# Changes to a minibinder against shikimate kinase

The target was shikimate kinase from Eubacteriales, possibly a single domain of it.

Target sequence: MRKQNIILIGMSGAGKSTLGVILAKRMGYDFIDTDLLIQQKYGKLLQTIIDEEGNQEFARKEEALLSEIMFEQTIISTGGSAVYYEKAMEHLKTQGIIVYLAVPFAEILRRIGSPENRGILIPTGFTLEDVCRQREPLYLQYADIVLPVGKEETEMTVRRLQREIEQKSRALSDKYKQEGLEAGNTIITVSD

Starting binder sequence: SEEEVAEAARELLRKLSPENRAKLFQFWIENPDGDFSGFEGEDAKDAIKSSDVVDFLFGVILRV

In silico complex, binder last:
């Protein structure tokens, strides 16, 4: 099997960056945050892009960056809204294993605390729950692995995730071998 | 007014299924002219009051 990335999806506050860095150390992988990649590519902070160019142009820039990701052996932490970009998510499906870090919304609220304290600005007339409600079906639509994240220690969660990733990777390798034999094509050999 | 746009955006959000929210988002990205007449999401048709409402909604969604 080709070297794969691990793509983390989930709500802000789910622990994508924290778990991602620890997982990267355990697997010998790199770690990338897509928000940082956007800022590096366009030479501006995200808020500056939004302020100067508007929401729609920011969305186009984010979609373009996510659709161009070509890393190897990298843990990729995505923004909470990444699942809205259909073209980007179709590309990311070809780049690695997608992991949804499933944290109950009540726990997200507890971890974030006041949205104002974390720099999350919710316009008048909306609540964080309103905005985040119903996003879970989109996460479930794209996830290869759904990882419930509870109150266990972070290291134990990462070990559980690493095991799930290894099992998924092995299953995909077995499927490719079977399809290759049936089609008479060159078999893609997974290097362990 | 901004208040009217925000309330219309909340109503649109409540009416969109997860699937049609994603489809409208994609339509919005590809449609700088603000013409949503070609969007086929039945649950959203009457709730799309203007291009400003759609822009406001997805601007909010992108921040979270």
């Amino acid at each position: 099997m080709r070297k794969q990335n691990i793509i983390l999806i989930g709500m802000s506050g789910a622990g994508k960056s924290t778990l991602g860095v620890i997982l990267a150390k355990r697997m010998g992988y790199d770690f990338i945050d897509t928000d940082l990649l956007i800022q590096q590519k366009y030479g501006k902070l995200l808020q500056t892009i939004i302020d100067e160019e508007g929401n729609q142009e920011f969305a186009r820039k984010e979609e373009a960056l996510l659709s161009e990701i070509m890393f190897e052996q990298t843990i990729i932490s995505t923004g909470g809204s990444a699942v809205y970009y259909e073209k980007a998510m179709e590309h990311l499906k070809t780049q690695g294993i997608i992991v949804y870090l499933a944290v109950p919304f009540a726990e997200i609220l507890r971890r974030i605390g006041s949205p104002e304290n974390r720099g999350i600005l919710i316009p008048t007339g909306f609540t964080l729950e309103d905005v985040c409600r119903q996003r879970e079906p989109l996460y479930l639509q794209y996830a290869d692995i759904v990882l419930p994240v509870g109150k266990e220690e972070t290291e134990m969660t990462v070990r559980r995730l690493q095991r799930e990733i290894e099992q998924k990777s092995r299953a995909l390798s077995d499927k490719y071998k079977q399809e290759g034999l049936e089609a008479g094509n060159t078999i893609i050999t997974v290097s362990d | 007014s901004e208040e009217e746009v925000a309330e219309a955006a909340r109503e649109l959000l409540r009416k969109l299924s997860p699937e049609n929210r994603a489809k409208l988002f994609q339509f919005w990205i590809e449609n700088p002219d603000g013409d949503f007449s070609g969007f086929e999401g039945e649950d959203a048709k009457d709730a799309i009051k203007s291009s400003d409402v759609v822009d406001f909604l997805f601007g909010v969604i992108l921040r979270v």

All structures and binding effects described here were predicted by computer, and none was measured at the bench.

## N31H

The first mutant replaced the binder's loop residue Asn31, whose backbone hydrogen-bonded to target Gln56, with histidine. The predicted verdict on binding was that it worsened.

His31 kept that bond, and binder Leu62 gained contact with target Ala59. These contacts did not explain the decline, and the starting sequence remained the working design.

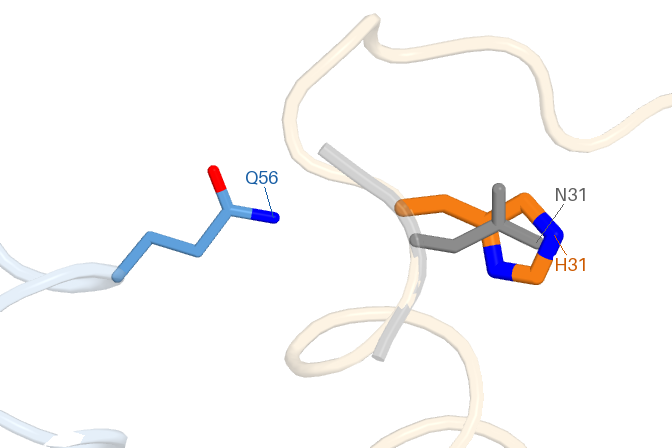
N31H beside target Gln56, with the old side chain in gray, the new one in orange and target residues in blue. The close-ups each come from a single predicted structure, whose polar contacts are dashed; the text follows the consensus of the predictions, so the two can differ.

## Q26G

Gln26, in the binder's second helix, only grazed target Glu63, Glu86 and Lys87. With glycine in its place, the target was expected to be held far more weakly.

The mutant could not be placed reliably on the target and was dropped. Glycine makes helices less stable, so the change may have loosened a helix that supplied much of the interface.

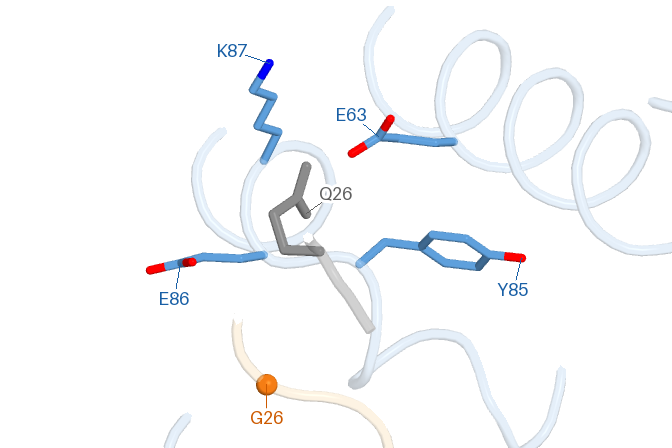
Q26G laid onto the earlier design's pose, near target Glu63, Tyr85, Glu86 and Lys87.

## I61H

Ile61, in the binder's fourth helix, rested against target Tyr84. When it became histidine, the binder was predicted to bind far worse.

His61 touched target Tyr84 and Val131, hydrogen-bonded to Tyr84 and made a backbone hydrogen bond with Arg135. Elsewhere, the salt bridge from binder Glu30 to target Lys87 disappeared. Burying a polar ring in a largely hydrophobic spot probably cost more than the new bonds repaid, and Ile61 stayed.

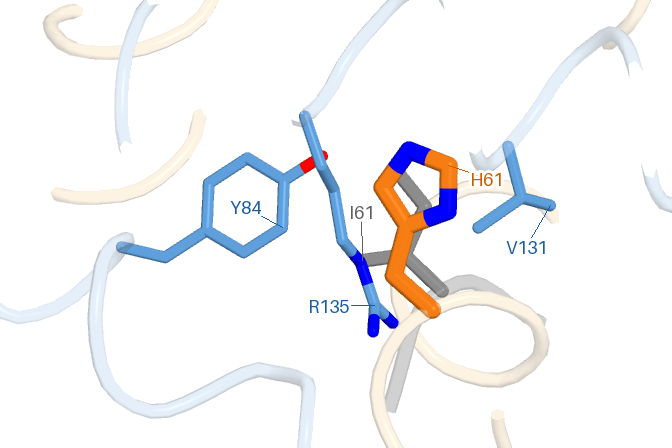
I61H among target Tyr84, Val131 and Arg135.

## L16F

The binder's loop residue Leu16, which lay just within reach of target Gln134, was changed to phenylalanine. Computed binding held about steady.

Phe16 made the same marginal contact, so the larger ring apparently found no extra surface to cover. The change was not kept.

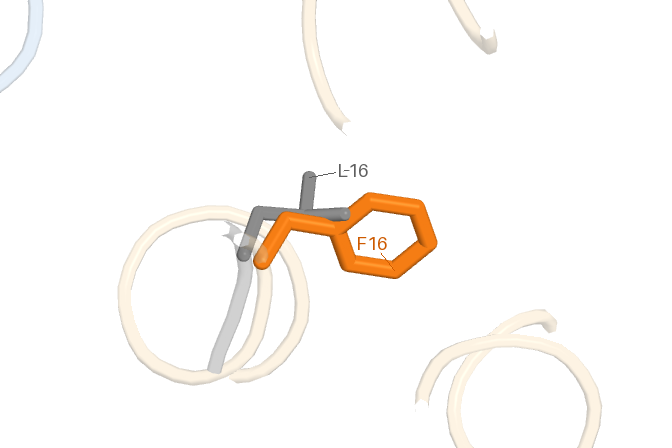
L16F, with no target residue near enough to be drawn.

## I29W

Ile29, in the binder's second helix, nestled against target Ala59, Arg60 and Tyr85, and made a backbone hydrogen bond with Arg60. Tryptophan here was expected to weaken the hold on the target greatly.

No dependable bound arrangement emerged, so there were no new contacts to interpret. The indole ring was plausibly too large for the space that isoleucine filled, and the mutant was set aside.

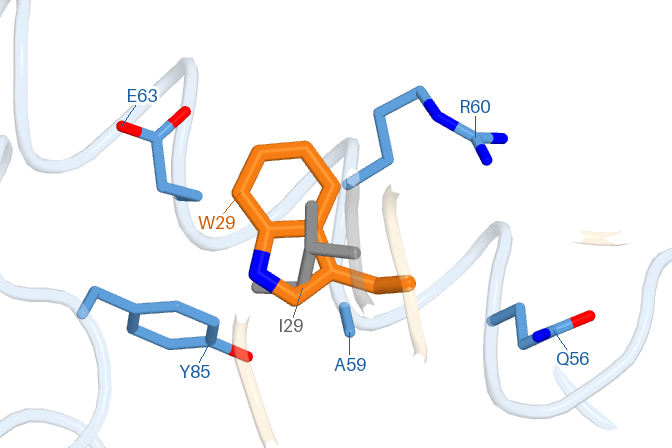
I29W with target Gln56, Ala59, Arg60, Glu63 and Tyr85.

## V64H

The binder's last residue, Val64, touched target Leu128 and Val131, and its backbone hydrogen-bonded to Ser12. With histidine there, the binder was predicted to bind about equally well.

His64 kept the Ser12 bond, shifted onto target Ile120, Leu121 and Ile122, and added hydrogen bonds with Arg135 and the Leu121 backbone. The chain end seemed free to trade one set of neighbors for another without net benefit. Val64 was retained.

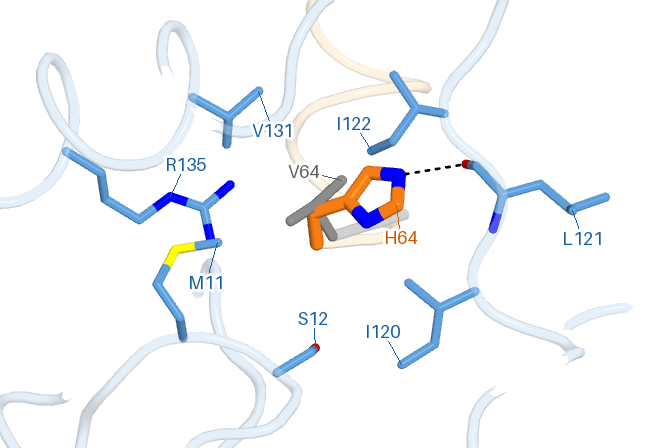
V64H near target Ser12, Ile120, Leu121, Ile122 and Arg135.

## F25W

Phe25, in the binder's second helix, lay against target Tyr84 and Tyr85. On changing it to tryptophan, modelled binding worsened.

Trp25 met the same tyrosines and gained no new partner. Its extra bulk may have fitted less comfortably against them, and the working design kept Phe25.

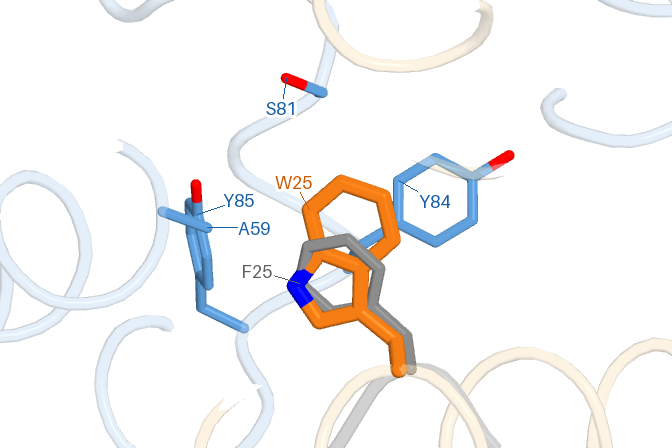
F25W beside target Tyr84 and Tyr85, with Ala59 and Ser81 also drawn.

## F25M

Binder Phe25, the partner of target Tyr84 and Tyr85, was next changed to methionine. This mutant was expected to hold the target about as tightly as the working design.

Met25 still reached both tyrosines. Binder Pro18 and Leu62 gained contacts with target Leu138 and Ala59, respectively, while binder Ile29 lost its backbone bond with target Arg60. A flexible hydrophobic chain could apparently stand in for the ring, but it offered no advantage and was not adopted.

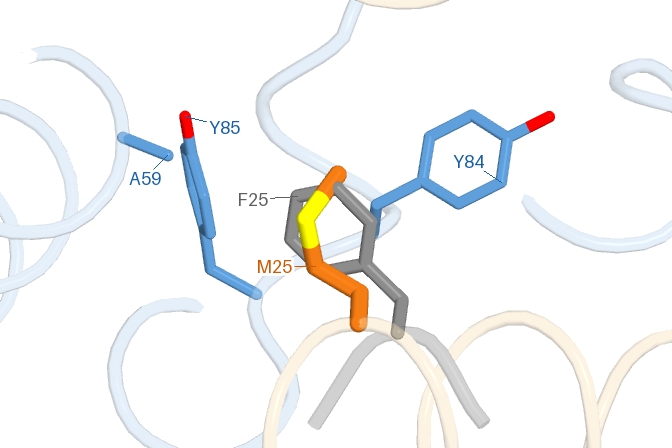
F25M with target Ala59, Tyr84 and Tyr85.

## V64Y

Tyrosine replaced the binder's terminal Val64, which sat against target Leu128 and Val131 with a backbone bond to Ser12. The mutant was predicted to bind about as well as before.

Tyr64 preserved those interactions, reached target Ile120 and added a backbone hydrogen bond with Arg135. As with histidine, extra contacts counted for little, perhaps because the chain end was mobile. The working design was unchanged.

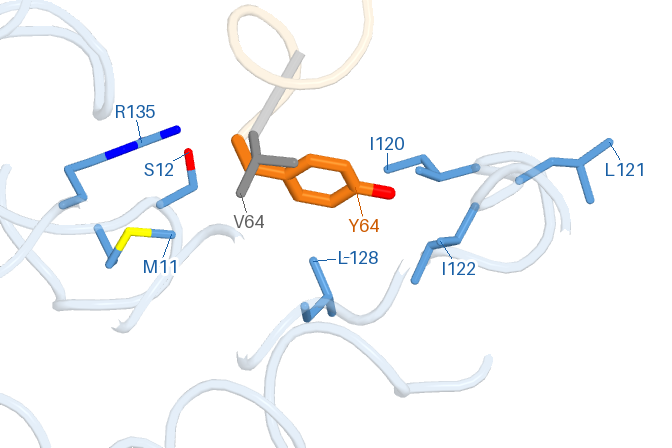
V64Y near target Ser12, Ile120, Leu128 and Arg135.

## R63H

Arg63, at the end of the binder's fourth helix, only brushed target Asn55 and Leu121. With histidine substituted, computed binding declined.

His63 leaned on target Ile50 and hydrogen-bonded to Asn55, while the salt bridge between binder Glu30 and target Lys87 was lost. That bridge had also vanished in the neutral V64H mutant, so it was an unconvincing explanation. Arginine's charge or its greater liking for helices may have mattered, and it stayed.

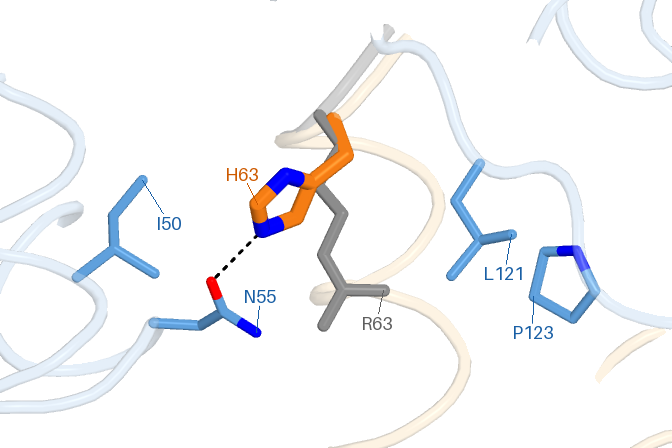
R63H among target Ile50, Asn55, Leu121 and Pro123.

## R21F

Arg21, in the binder's second helix, lay against target Tyr84 and hydrogen-bonded to Tyr84, Gln134 and the Arg133 backbone. Changing it to phenylalanine was expected to tighten the hold on the target.

Phe21 gave up those bonds and settled against target Tyr84 and Gln134. Backbone hydrogen bonds appeared from binder Leu13 to target Arg133 and Gln134, and from binder Leu16 to Gln134, although the Glu30 salt bridge to target Lys87 was lost. The ring probably spared the cost of burying a charge and let the neighboring binder backbone sit closer. R21F was carried into the working design.

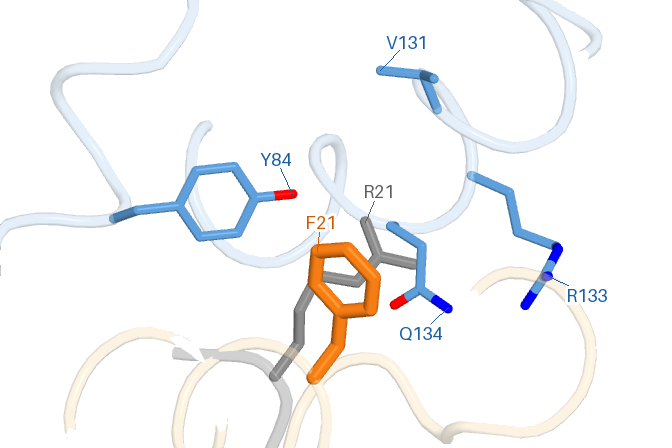
R21F with target Tyr84, Val131, Arg133 and Gln134.

## L13F in the R21F background

Leu13, in the binder's first helix, touched target Phe126 and Asp130 and made backbone bonds with Arg133 and Gln134. With phenylalanine there, the binder was predicted to bind worse than the working design.

Phe13 extended its contacts to target Val131 and Gln134 but lost those backbone bonds. Binder Leu57 replaced Phe56 against target Phe126, and binder Gln26 switched hydrogen-bond partners. The larger ring may have propped the helix away from the target, so Leu13 was kept.

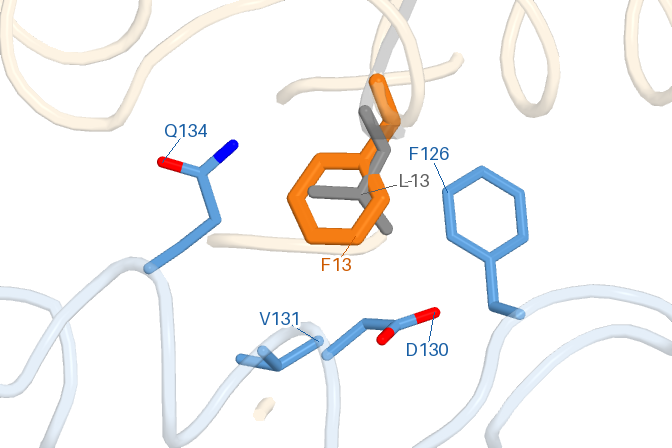
L13F against target Phe126, Asp130, Val131 and Gln134.

## A47L

Ala47, in the binder's third helix, had no lasting contact with the target. When it was changed to leucine, modelled binding improved.

Leu47 made no lasting contact either, and binder Gln26 lost a hydrogen bond to the backbone of target Tyr84. The interface contacts did not account for the gain. Leucine may have filled out the binder's own core and steadied its fold. A47L joined R21F in the working design.

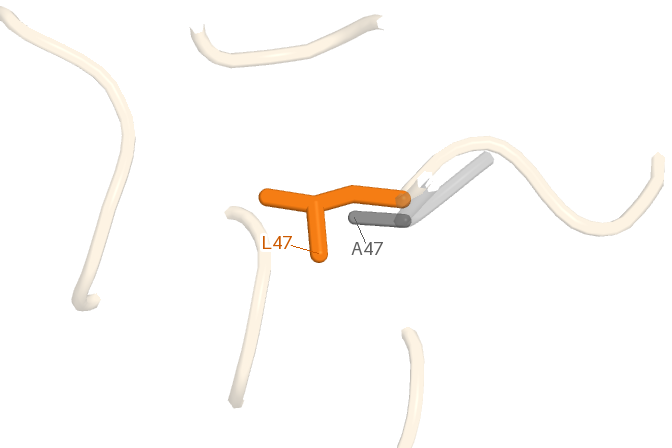
A47L, with no target residue within drawing range.

## F25I

Binder Phe25, still resting on target Tyr84 and Tyr85, was changed to isoleucine. The target was expected to be held far more weakly.

Ile25 touched both tyrosines, but backbone bonds from binder Leu13 and Arg14 to target Arg133, and from binder Ile29 to target Arg60, were lost. New contacts elsewhere did not compensate. Since methionine had been tolerated and tryptophan had not, shape seemed to matter more than hydrophobicity alone. Isoleucine branches close to the backbone and may have seated the helix poorly. The change was discarded.

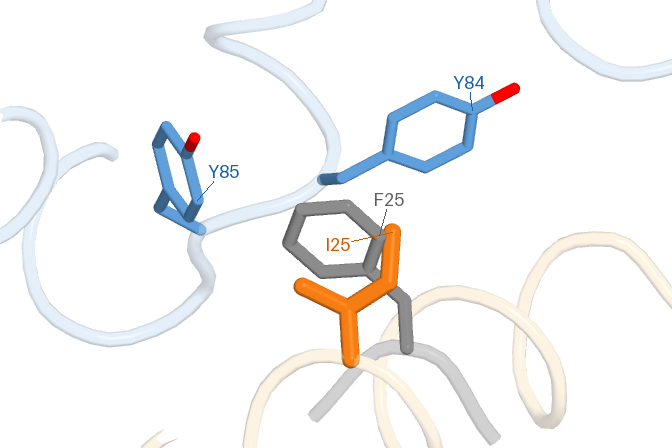
F25I beside target Tyr84 and Tyr85.

## I61L

In the working design, binder Ile61 touched target Tyr84 and Val131 and made a backbone bond with Arg135. With its isomer leucine, the binder was predicted to bind worse.

Leu61 kept the same partners, but binder Leu13 lost its backbone bonds with target Arg133 and Gln134, as did binder Arg14 with Arg133. The different branching may have nudged the interface out of register. Together with I61H, this suggested a need for both hydrophobicity and isoleucine's shape, and Ile61 remained.

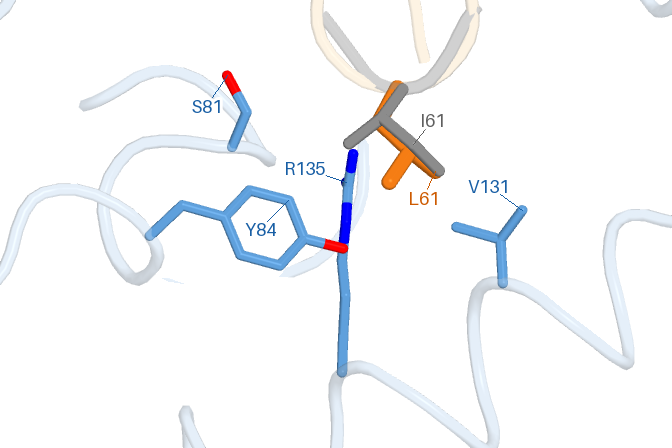
I61L among target Ser81, Tyr84, Val131 and Arg135.

## R14K

Arg14, in the binder's first helix, made a backbone hydrogen bond with target Arg133. After the change to lysine, computed binding was essentially unchanged.

Lys14 lacked that bond and only skimmed target Asp130. The bond therefore seemed dispensable by itself, with either long, positive side chain acceptable. Arg14 was left in place.

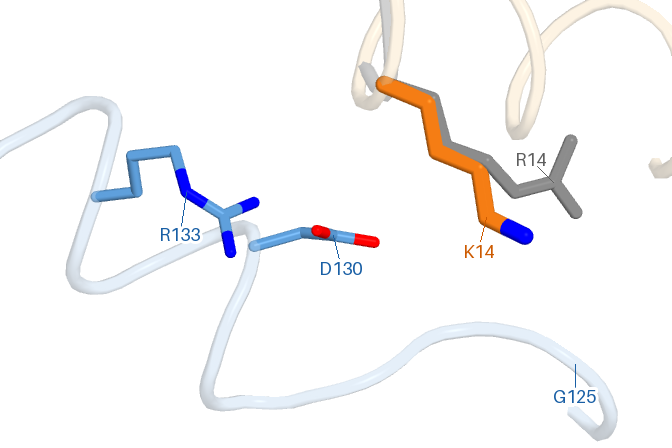
R14K near target Gly125, Asp130 and Arg133.

## L13F in the R21F/A47L background

Binder Leu13 now touched target Phe126, Asp130 and Val131, with backbone bonds to Arg133 and Gln134. Phenylalanine in this setting was expected to loosen the hold on the target.

Phe13 added contact with target Gln134 but again lost the backbone bonds, as did binder Arg14 and Leu16. Binder Ala22 also left target Tyr84. The repeat supported the idea that the ring crowded this stretch of the interface, and the change was not kept.

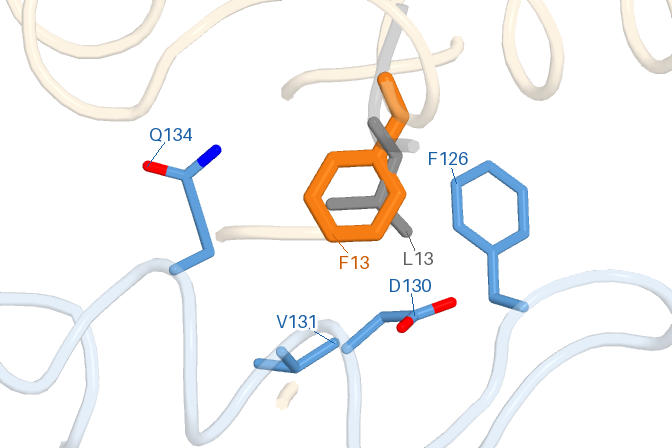
L13F in the later background, with target Phe126, Asp130, Val131 and Gln134.

## V64A

Binder Val64, whose only steady interaction was now its backbone bond to target Ser12, was trimmed to alanine. The mutant was predicted to bind about equally well.

Ala64 kept that bond and touched target Val131, while binder Arg14 lost its bond with target Arg133. Small, large and polar side chains had all proved interchangeable here, probably because the constant interaction came from the backbone. Val64 stayed.

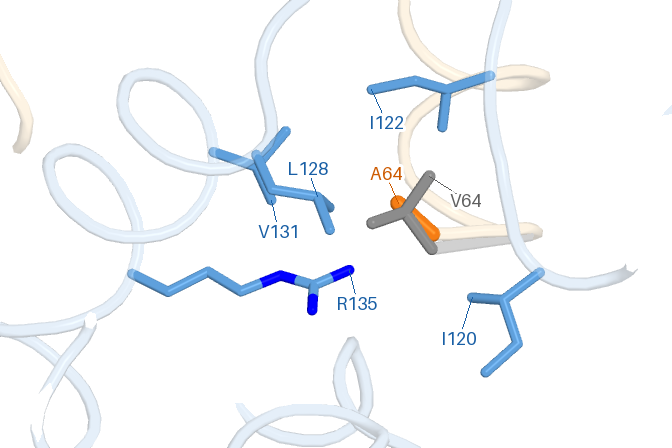
V64A near target Ile120, Ile122, Leu128, Val131 and Arg135.

## The final design

The best design carried R21F and A47L. It was predicted to bind far better than the starting binder, and its interface was modelled with confidence.

Final binder sequence: SEEEVAEAARELLRKLSPENFAKLFQFWIENPDGDFSGFEGEDAKDLIKSSDVVDFLFGVILRV

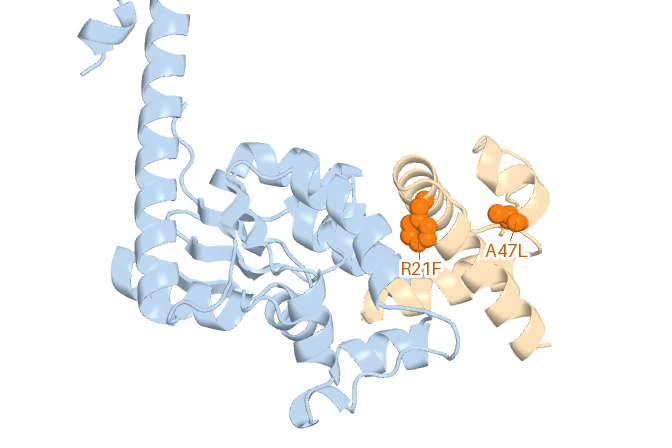
The whole final complex, with the target in pale blue, the binder in pale orange and the side chains changed by R21F and A47L as orange spheres.

## What this target wants from a binder

The predictions favored closely fitted hydrophobic side chains around target Tyr84 and Tyr85. On the binder, that meant phenylalanine over arginine at 21, phenylalanine or methionine at 25, and isoleucine at 29 and 61. Leucine was preferred at binder position 13, where it touched target Phe126, Asp130 and Val131 and allowed backbone bonds with Arg133 and Gln134.

Binder Ala9, Arg10, Phe56 and Val60 also covered target Phe126, while binder Trp28 and Leu62 lay against target Asn55 and Ala59, though none of these was varied. Away from the interface, the predictions favored leucine over alanine at binder position 47. They also favored keeping binder Gln26, Asn31 and Arg63, whereas positions 14, 16 and 64 tolerated the changes tried.

The predictions argued against extra bulk at binder positions 13, 25 and 29, isoleucine at 25, histidine or leucine at 61, and glycine at 26 in the second helix. Added contacts and hydrogen bonds were a poor guide by themselves, and predicted binding seemed to depend more on how well each side chain's shape and polarity suited its site.